# Reading the interface of a minibinder for Holliday junction resolvase

The target is Holliday junction resolvase: MNSRQKGAAGERELARKLRDLGYDCRRGQQYSGANGDADVVGLPGIHIECKRVERLCIEDAIAQAKRDAREGEMPVVMHRKNHCEWLVTMPLDQWIEIYREWEAG

The starting minibinder is: DAALQRYHRARLFRLLRRYGRFLDHLRAFKERVGEKEEKAKKGKPLSEEEKERIERTAANYALRGARLRRKIARAAAAVQ

Modelled complex:
């Protein structure tokens, strides 16, 4: 399986989308001597798993994001199907932390 | 009330940690821009698309920084 090549295109697409929104994001590095970066890096405190697929098992993707997130990072899955918008899925407890800060202004 | 003060202190520390991470990312961004500008002096200039992206990102950092500083100031004022 050459999922690296397919994943790379999706990661570039997501990173570009985030750069268009004004965030300095780019593909993570896959360095073998250290824990790997998230699929896309540049959002402080967020661990991004990128899934550019037509069929997504969100539970597996979230489990992967939780497993790979560093201490203190929020695990999220950013995903898109062809002809659809990018969506973000995250554990509810993490979303509530975001909501609390948004509500507080 | 002791519970309320614990909440305010916890929120302040959380915001300070977020600001530290923000500053690290801002520093890294400035370094990457500097590297791109130095390469442009030696060869092909930055594209208009890249210049616009850099400007947009820099403006976003300024707004994010201001917002974080305001939240920190409010959180600090709530701690007695």
């Amino acid at each position: 399986m050459n999922s690296r090549q397919k994943g790379a295109a999706g990661e570039r697409e997501l990173a570009r989308k985030l750069r268009d929104l004004g965030y300095d994001c780019r593909r993570g590095q896959q360095y073998s001597g250290a824990n790997g970066d998230a699929d896309v890096v540049g959002l402080p405190g967020i661990h991004i798993e990128c899934k550019r697929v037509e069929r997504l098992c969100i539970e597996d993707a979230i489990a992967q994001a939780k497993r790979d997130a560093r201490e203190g990072e929020m695990p999220v899955v950013m995903h898109r199907k062809n002809h659809c918008e990018w969506l973000v899925t995250m554990p509810l407890d993490q979303w509530i932390e975001i909501y609390r800060e948004w509500e507080a202004g | 009330d002791a519970a309320l003060q614990r909440y305010h202190r916890a929120r302040l520390f959380r915001l300070l940690r977020r600001y530290g991470r923000f500053l690290d990312h801002l520093r890294a961004f400035k370094e990457r821009v500097g590297e791109k500008e130095e390469k442009a002096k030696k060869g092909k200039p930055l594209s208009e698309e890249e210049k616009e992206r850099i400007e947009r990102t820099a403006a976003n950092y300024a707004l994010r920084g201001a917002r974080l500083r305001r939240k920190i100031a409010r959180a600090a004022a709530a701690v007695q």

All structures and binding outcomes here are predicted by computation, and none comes from an experiment.

## Around target Pro44 and Gly22

Each variant is compared with the template, the best design so far, which at first is the starting sequence. The mutation Arg18Phe, in the binder's first helix, replaces an arginine that forms a salt bridge with target Glu101. It is predicted to be helpful and enters the template. Phe18 gives up the bridge and rests against target Pro44. Elsewhere, binder Arg14 no longer sits near the like charge of target Arg100, and binder Arg21 and Asn60 lose contact with target Gly45 and Tyr23, respectively. Aromatic rings pair well with proline's nonpolar ring, which probably outweighs the losses.

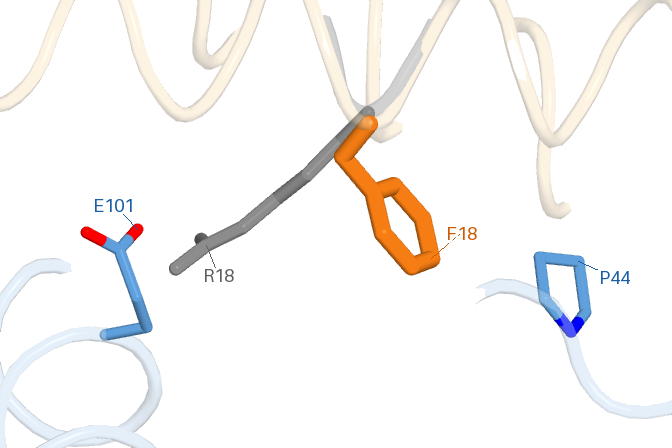
Arg18Phe beside target Pro44 and Glu101, with the old side chain in gray, the new one in orange and target residues in blue. Only one of the repeated predictions is pictured each time, with dashes for its possible hydrogen bonds; the text counts only contacts that most of the models share.

In the second helix, Thr57Ile changes a residue lying against target Gly22 and Asp24. This variant is predicted to be advantageous and becomes the template. Ile57 keeps both contacts and adds target Tyr23, while binder Arg56 settles against Gly22. Isoleucine branches like threonine but is larger and nonpolar, so it likely covers this loop better.

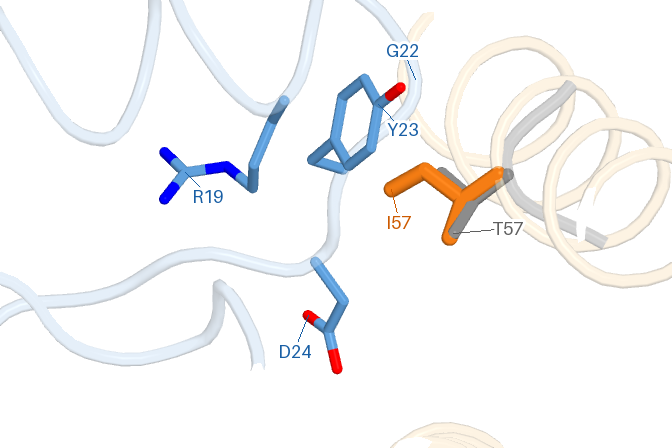
Thr57Ile with target Arg19, Gly22, Tyr23 and Asp24.

Phe18Tyr adds a hydroxyl to the binder ring that meets target Pro44. The addition is predicted to be harmless, with no real gain, so Phe18 stays. Tyr18 meets the same proline, suggesting that the ring is what matters.

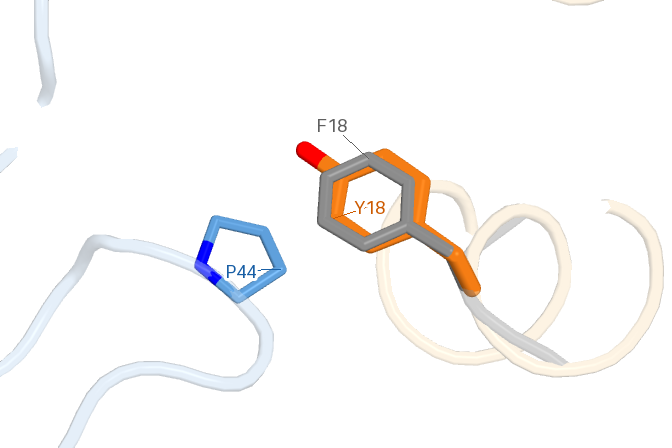
Phe18Tyr beside target Pro44.

## Between target Gly45 and Glu71

In the template, binder Arg21 makes a hydrogen bond to the backbone of target Glu71. The mutation Arg21His is predicted to be harmful and is set aside. His21 lies against target Pro44 and Gly45 instead, and binder Arg56 loses its contact with target Gly22. A rigid, polar ring may suit this surface too poorly to repay the lost bond.

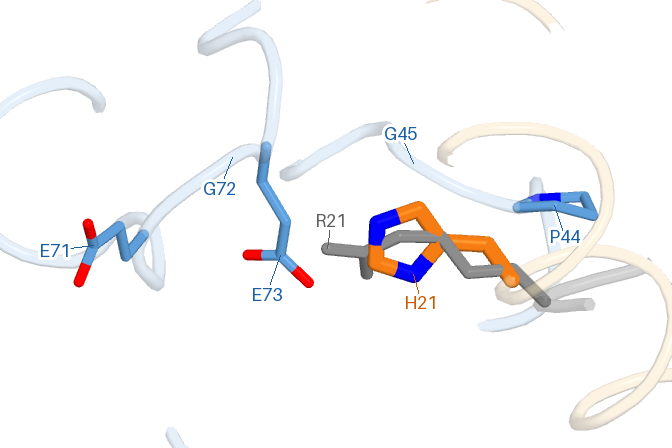
Arg21His with target Pro44, Gly45, Glu71, Gly72 and Glu73.

Arg21Leu replaces the same arginine, with its bond to target Glu71. Leucine is predicted to be helpful and is carried forward. It only grazes target Pro44 and Gly45, so the contacts do not readily explain the gain. Perhaps a nonpolar, helix-favoring residue sits here more comfortably than either arginine or histidine.

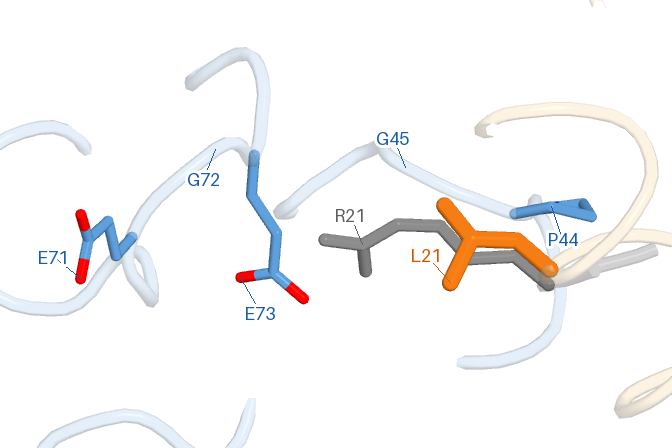
Arg21Leu with target Pro44, Gly45, Glu71, Gly72 and Glu73.

## Target Asp24, Gly22 and Glu101

Arg32Glu reverses a charge in the first helix, where the arginine forms a salt bridge with target Asp24 and leans against the like-charged target Arg26. The reversal is predicted to be damaging, and Arg32 remains. Glu32 pairs with Arg26 but brings a negative charge close to Asp24. Each arrangement mixes attraction with repulsion, so Asp24 appears to be the more valuable partner, although the lost packing against Arg26 may also count.

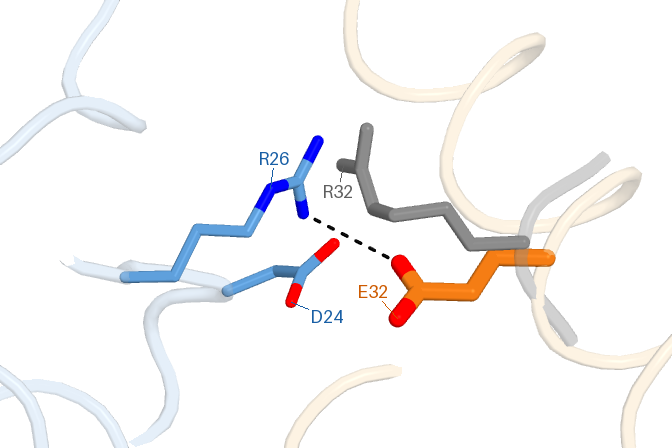
Arg32Glu with target Asp24 and Arg26.

Arg56Ala trims a second-helix side chain that touches target Gly22. The mutation is predicted to be tolerated, leaving the template unchanged. Ala56 has no lasting contact with the target, which implies that the arginine's contact adds little.

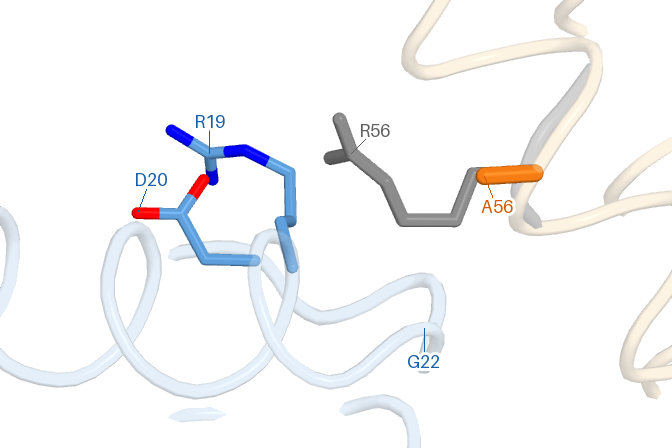
Arg56Ala with target Arg19, Asp20 and Gly22.

Early in the first helix, Arg11Leu replaces an arginine salt-bridged to target Glu101. This variant is predicted to be harmful and is dropped. Leu11 merely brushes Glu101, and binder Lys71 loses both its packing against that glutamate and its hydrogen bond to the glutamate's backbone. The likely cost is the missing charge pair, compounded by a less settled Lys71.

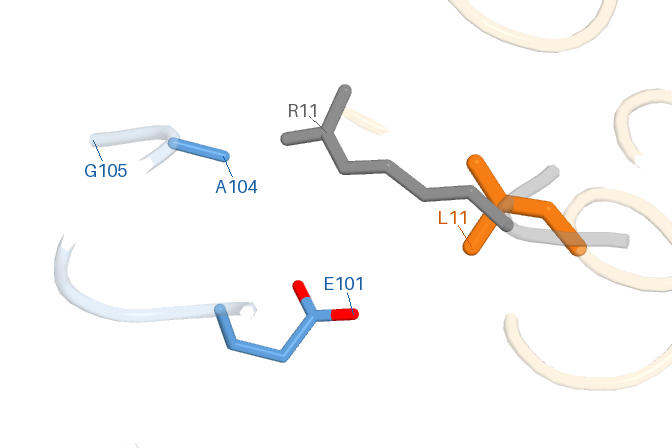
Arg11Leu with target Glu101, Ala104 and Gly105.

## The target stretch from Arg16 to Asp24

Ile57Met puts a longer, unbranched chain where isoleucine covers target Gly22, Tyr23 and Asp24. It is predicted to be damaging, so Ile57 stays. Met57 keeps those contacts and also reaches target Arg19, while binder Arg56 slips off Gly22. Touching more residues need not mean fitting better: isoleucine probably offers more nonpolar surface than threonine without methionine's costly flexibility.

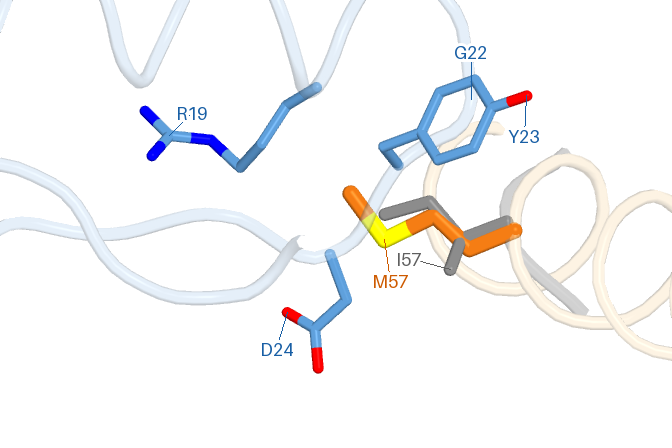
Ile57Met with target Arg19, Gly22, Tyr23 and Asp24.

Phe29Tyr alters a first-helix ring resting against target Asp24. The change is predicted to be harmless but is not adopted. Tyr29 makes the same contact, and its hydroxyl seems to add nothing useful.

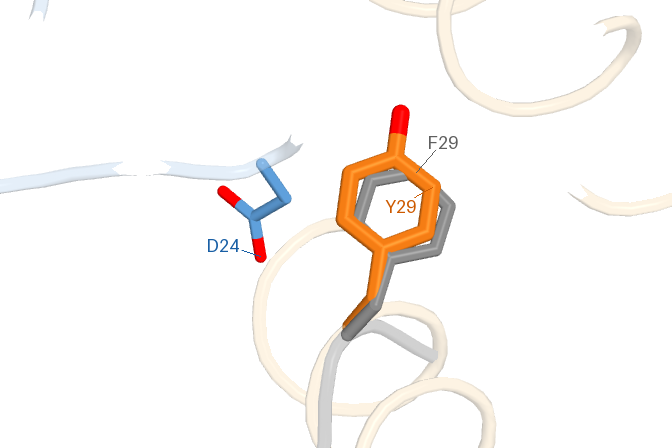
Phe29Tyr beside target Asp24.

Arg53Thr shortens a second-helix arginine that forms a salt bridge with target Asp20, touches target Arg19 and lies near the positive charges of both Arg19 and target Arg16. Predicted to be advantageous, it joins the template. Thr53 still touches Arg19, and binder Arg56 now rests against Asp20. Relief from charge repulsion plausibly outweighs the lost bridge.

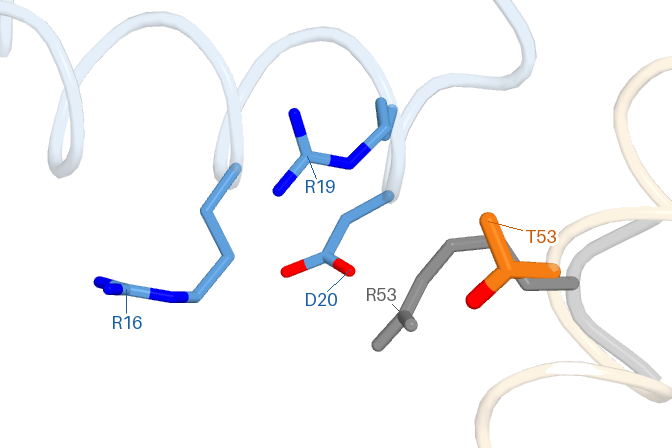
Arg53Thr with target Arg16, Arg19 and Asp20.

## Along the binder's first helix

Arg11Val puts a short, branched residue in place of the arginine paired with target Glu101. The mutation is predicted to be damaging, and Arg11 is retained. Val11 makes no sustained contact with the target, and binder Lys71 again loses its packing against Glu101. Taken with the leucine variant, this suggests that the position needs a positive charge with long reach.

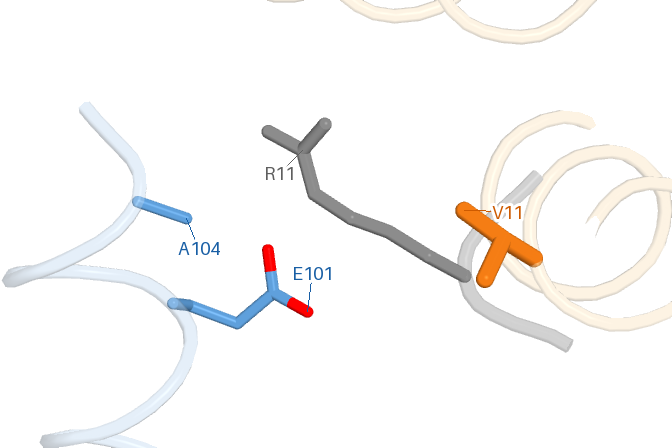
Arg11Val with target Glu101 and Ala104.

Phe29Tyr returns on the template that now carries Thr53, with the phenylalanine still against target Asp24. Once more it is predicted to be tolerated without benefit, and Phe29 stays. Tyrosine preserves the contact, so either ring appears to serve.

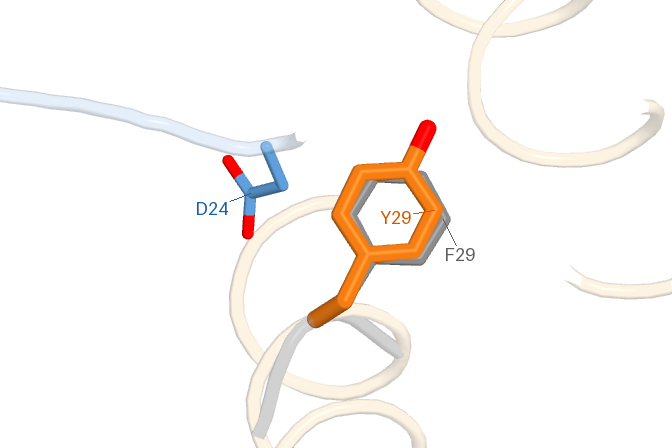
Phe29Tyr shown with target Asp24.

His25Asp introduces an acid where histidine lies over target Gly42 and Pro44. This is predicted to be harmless, and the template stands. Asp25 keeps only the Pro44 contact, while binder Tyr61 gains one with target Asp24. These shifts may cancel, or neither may matter much.

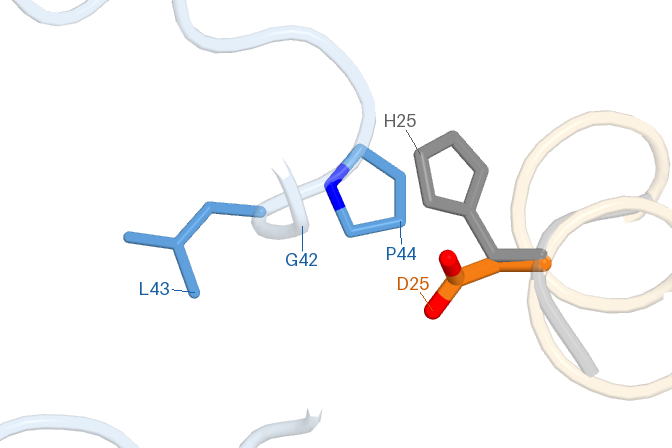
His25Asp with target Gly42, Leu43 and Pro44.

His25Ser shrinks the same residue over target Gly42 and Pro44 further. Serine is predicted to be tolerated too, though His25 is kept. Ser25 only skims those residues, suggesting that close contact from this position is dispensable.

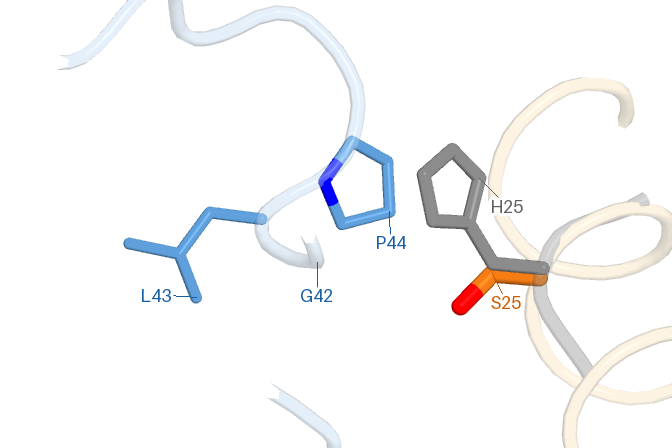
His25Ser with target Gly42, Leu43 and Pro44.

Leu16Gln puts a polar side chain in place of a leucine that has no persistent target contact. The swap is predicted to be harmless and is not carried forward. Gln16 also stays clear of the target, which probably explains the indifference.

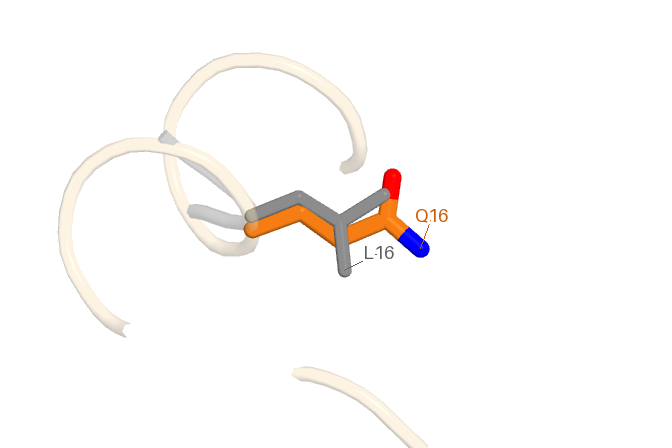
Leu16Gln, with no target residue near enough to be drawn.

## The target backbone at Gly22

Asn60His changes a second-helix residue that sits against target Gly22 and hydrogen-bonds to its backbone. Histidine is predicted to be harmful, so Asn60 remains. His60 touches Gly22 and target Tyr23 but lacks the bond. Binder Arg64 loses contact with Tyr23, binder Arg56 trades Gly22 for a salt bridge with target Asp20, and binder Tyr61 meets target Asp24. The small amide's hydrogen bond is likely the main loss, though the rearranged neighbors may contribute.

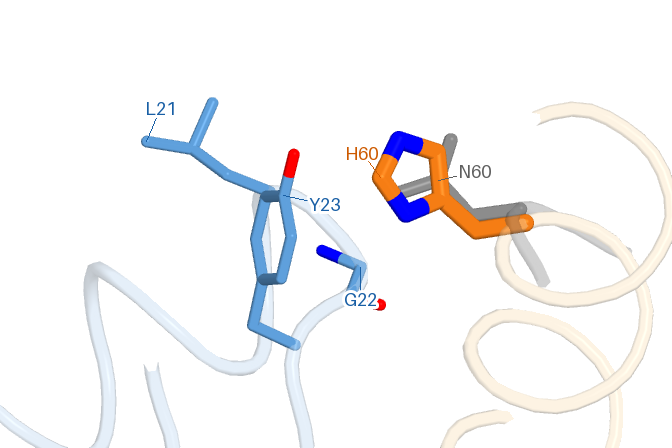
Asn60His with target Leu21, Gly22 and Tyr23.

## The interface as a whole

The best design combines Arg18Phe, Arg21Leu, Arg53Thr and Thr57Ile. In the predictions it ranks far above the start, and its interface is modelled with confidence.

Its sequence is: DAALQRYHRARLFRLLRFYGLFLDHLRAFKERVGEKEEKAKKGKPLSEEEKETIERIAANYALRGARLRRKIARAAAAVQ

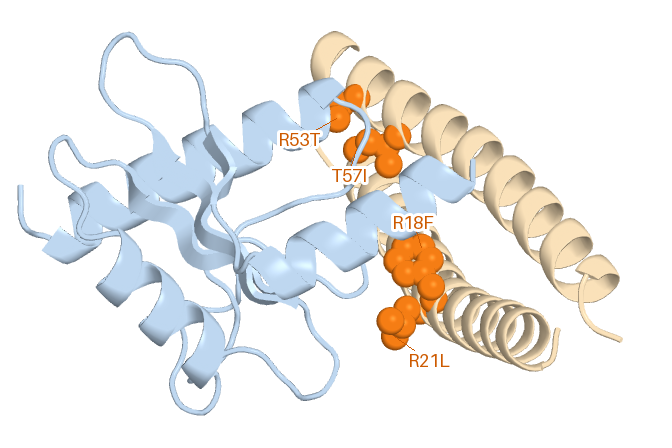
The whole final complex, with the target in pale blue, the binder in pale orange and side chains that differ from the start as orange spheres.

The predictions favor a binder with well-fitted nonpolar residues facing the target's loops: an aromatic ring at 18 for target Pro44, isoleucine at 57 for target Gly22 through Asp24 and, for less evident reasons, leucine at 21. They also favor specific polar partners, namely binder Arg11 for target Glu101, binder Arg32 for target Asp24 and binder Asn60 for the backbone of target Gly22. At binder position 53, beside target Arg19, a small neutral residue is preferred to arginine.

In the final model, binder Arg14 and Lys71 also pair with target Glu101, and binder Arg64 touches target Tyr23, but no variant tests them directly. Binder positions 16, 25, 29 and 56 accept the substitutions tried. The predictions argue against nonpolar replacements at 11, an acid at 32, histidine at 21 or 60, and methionine at 57.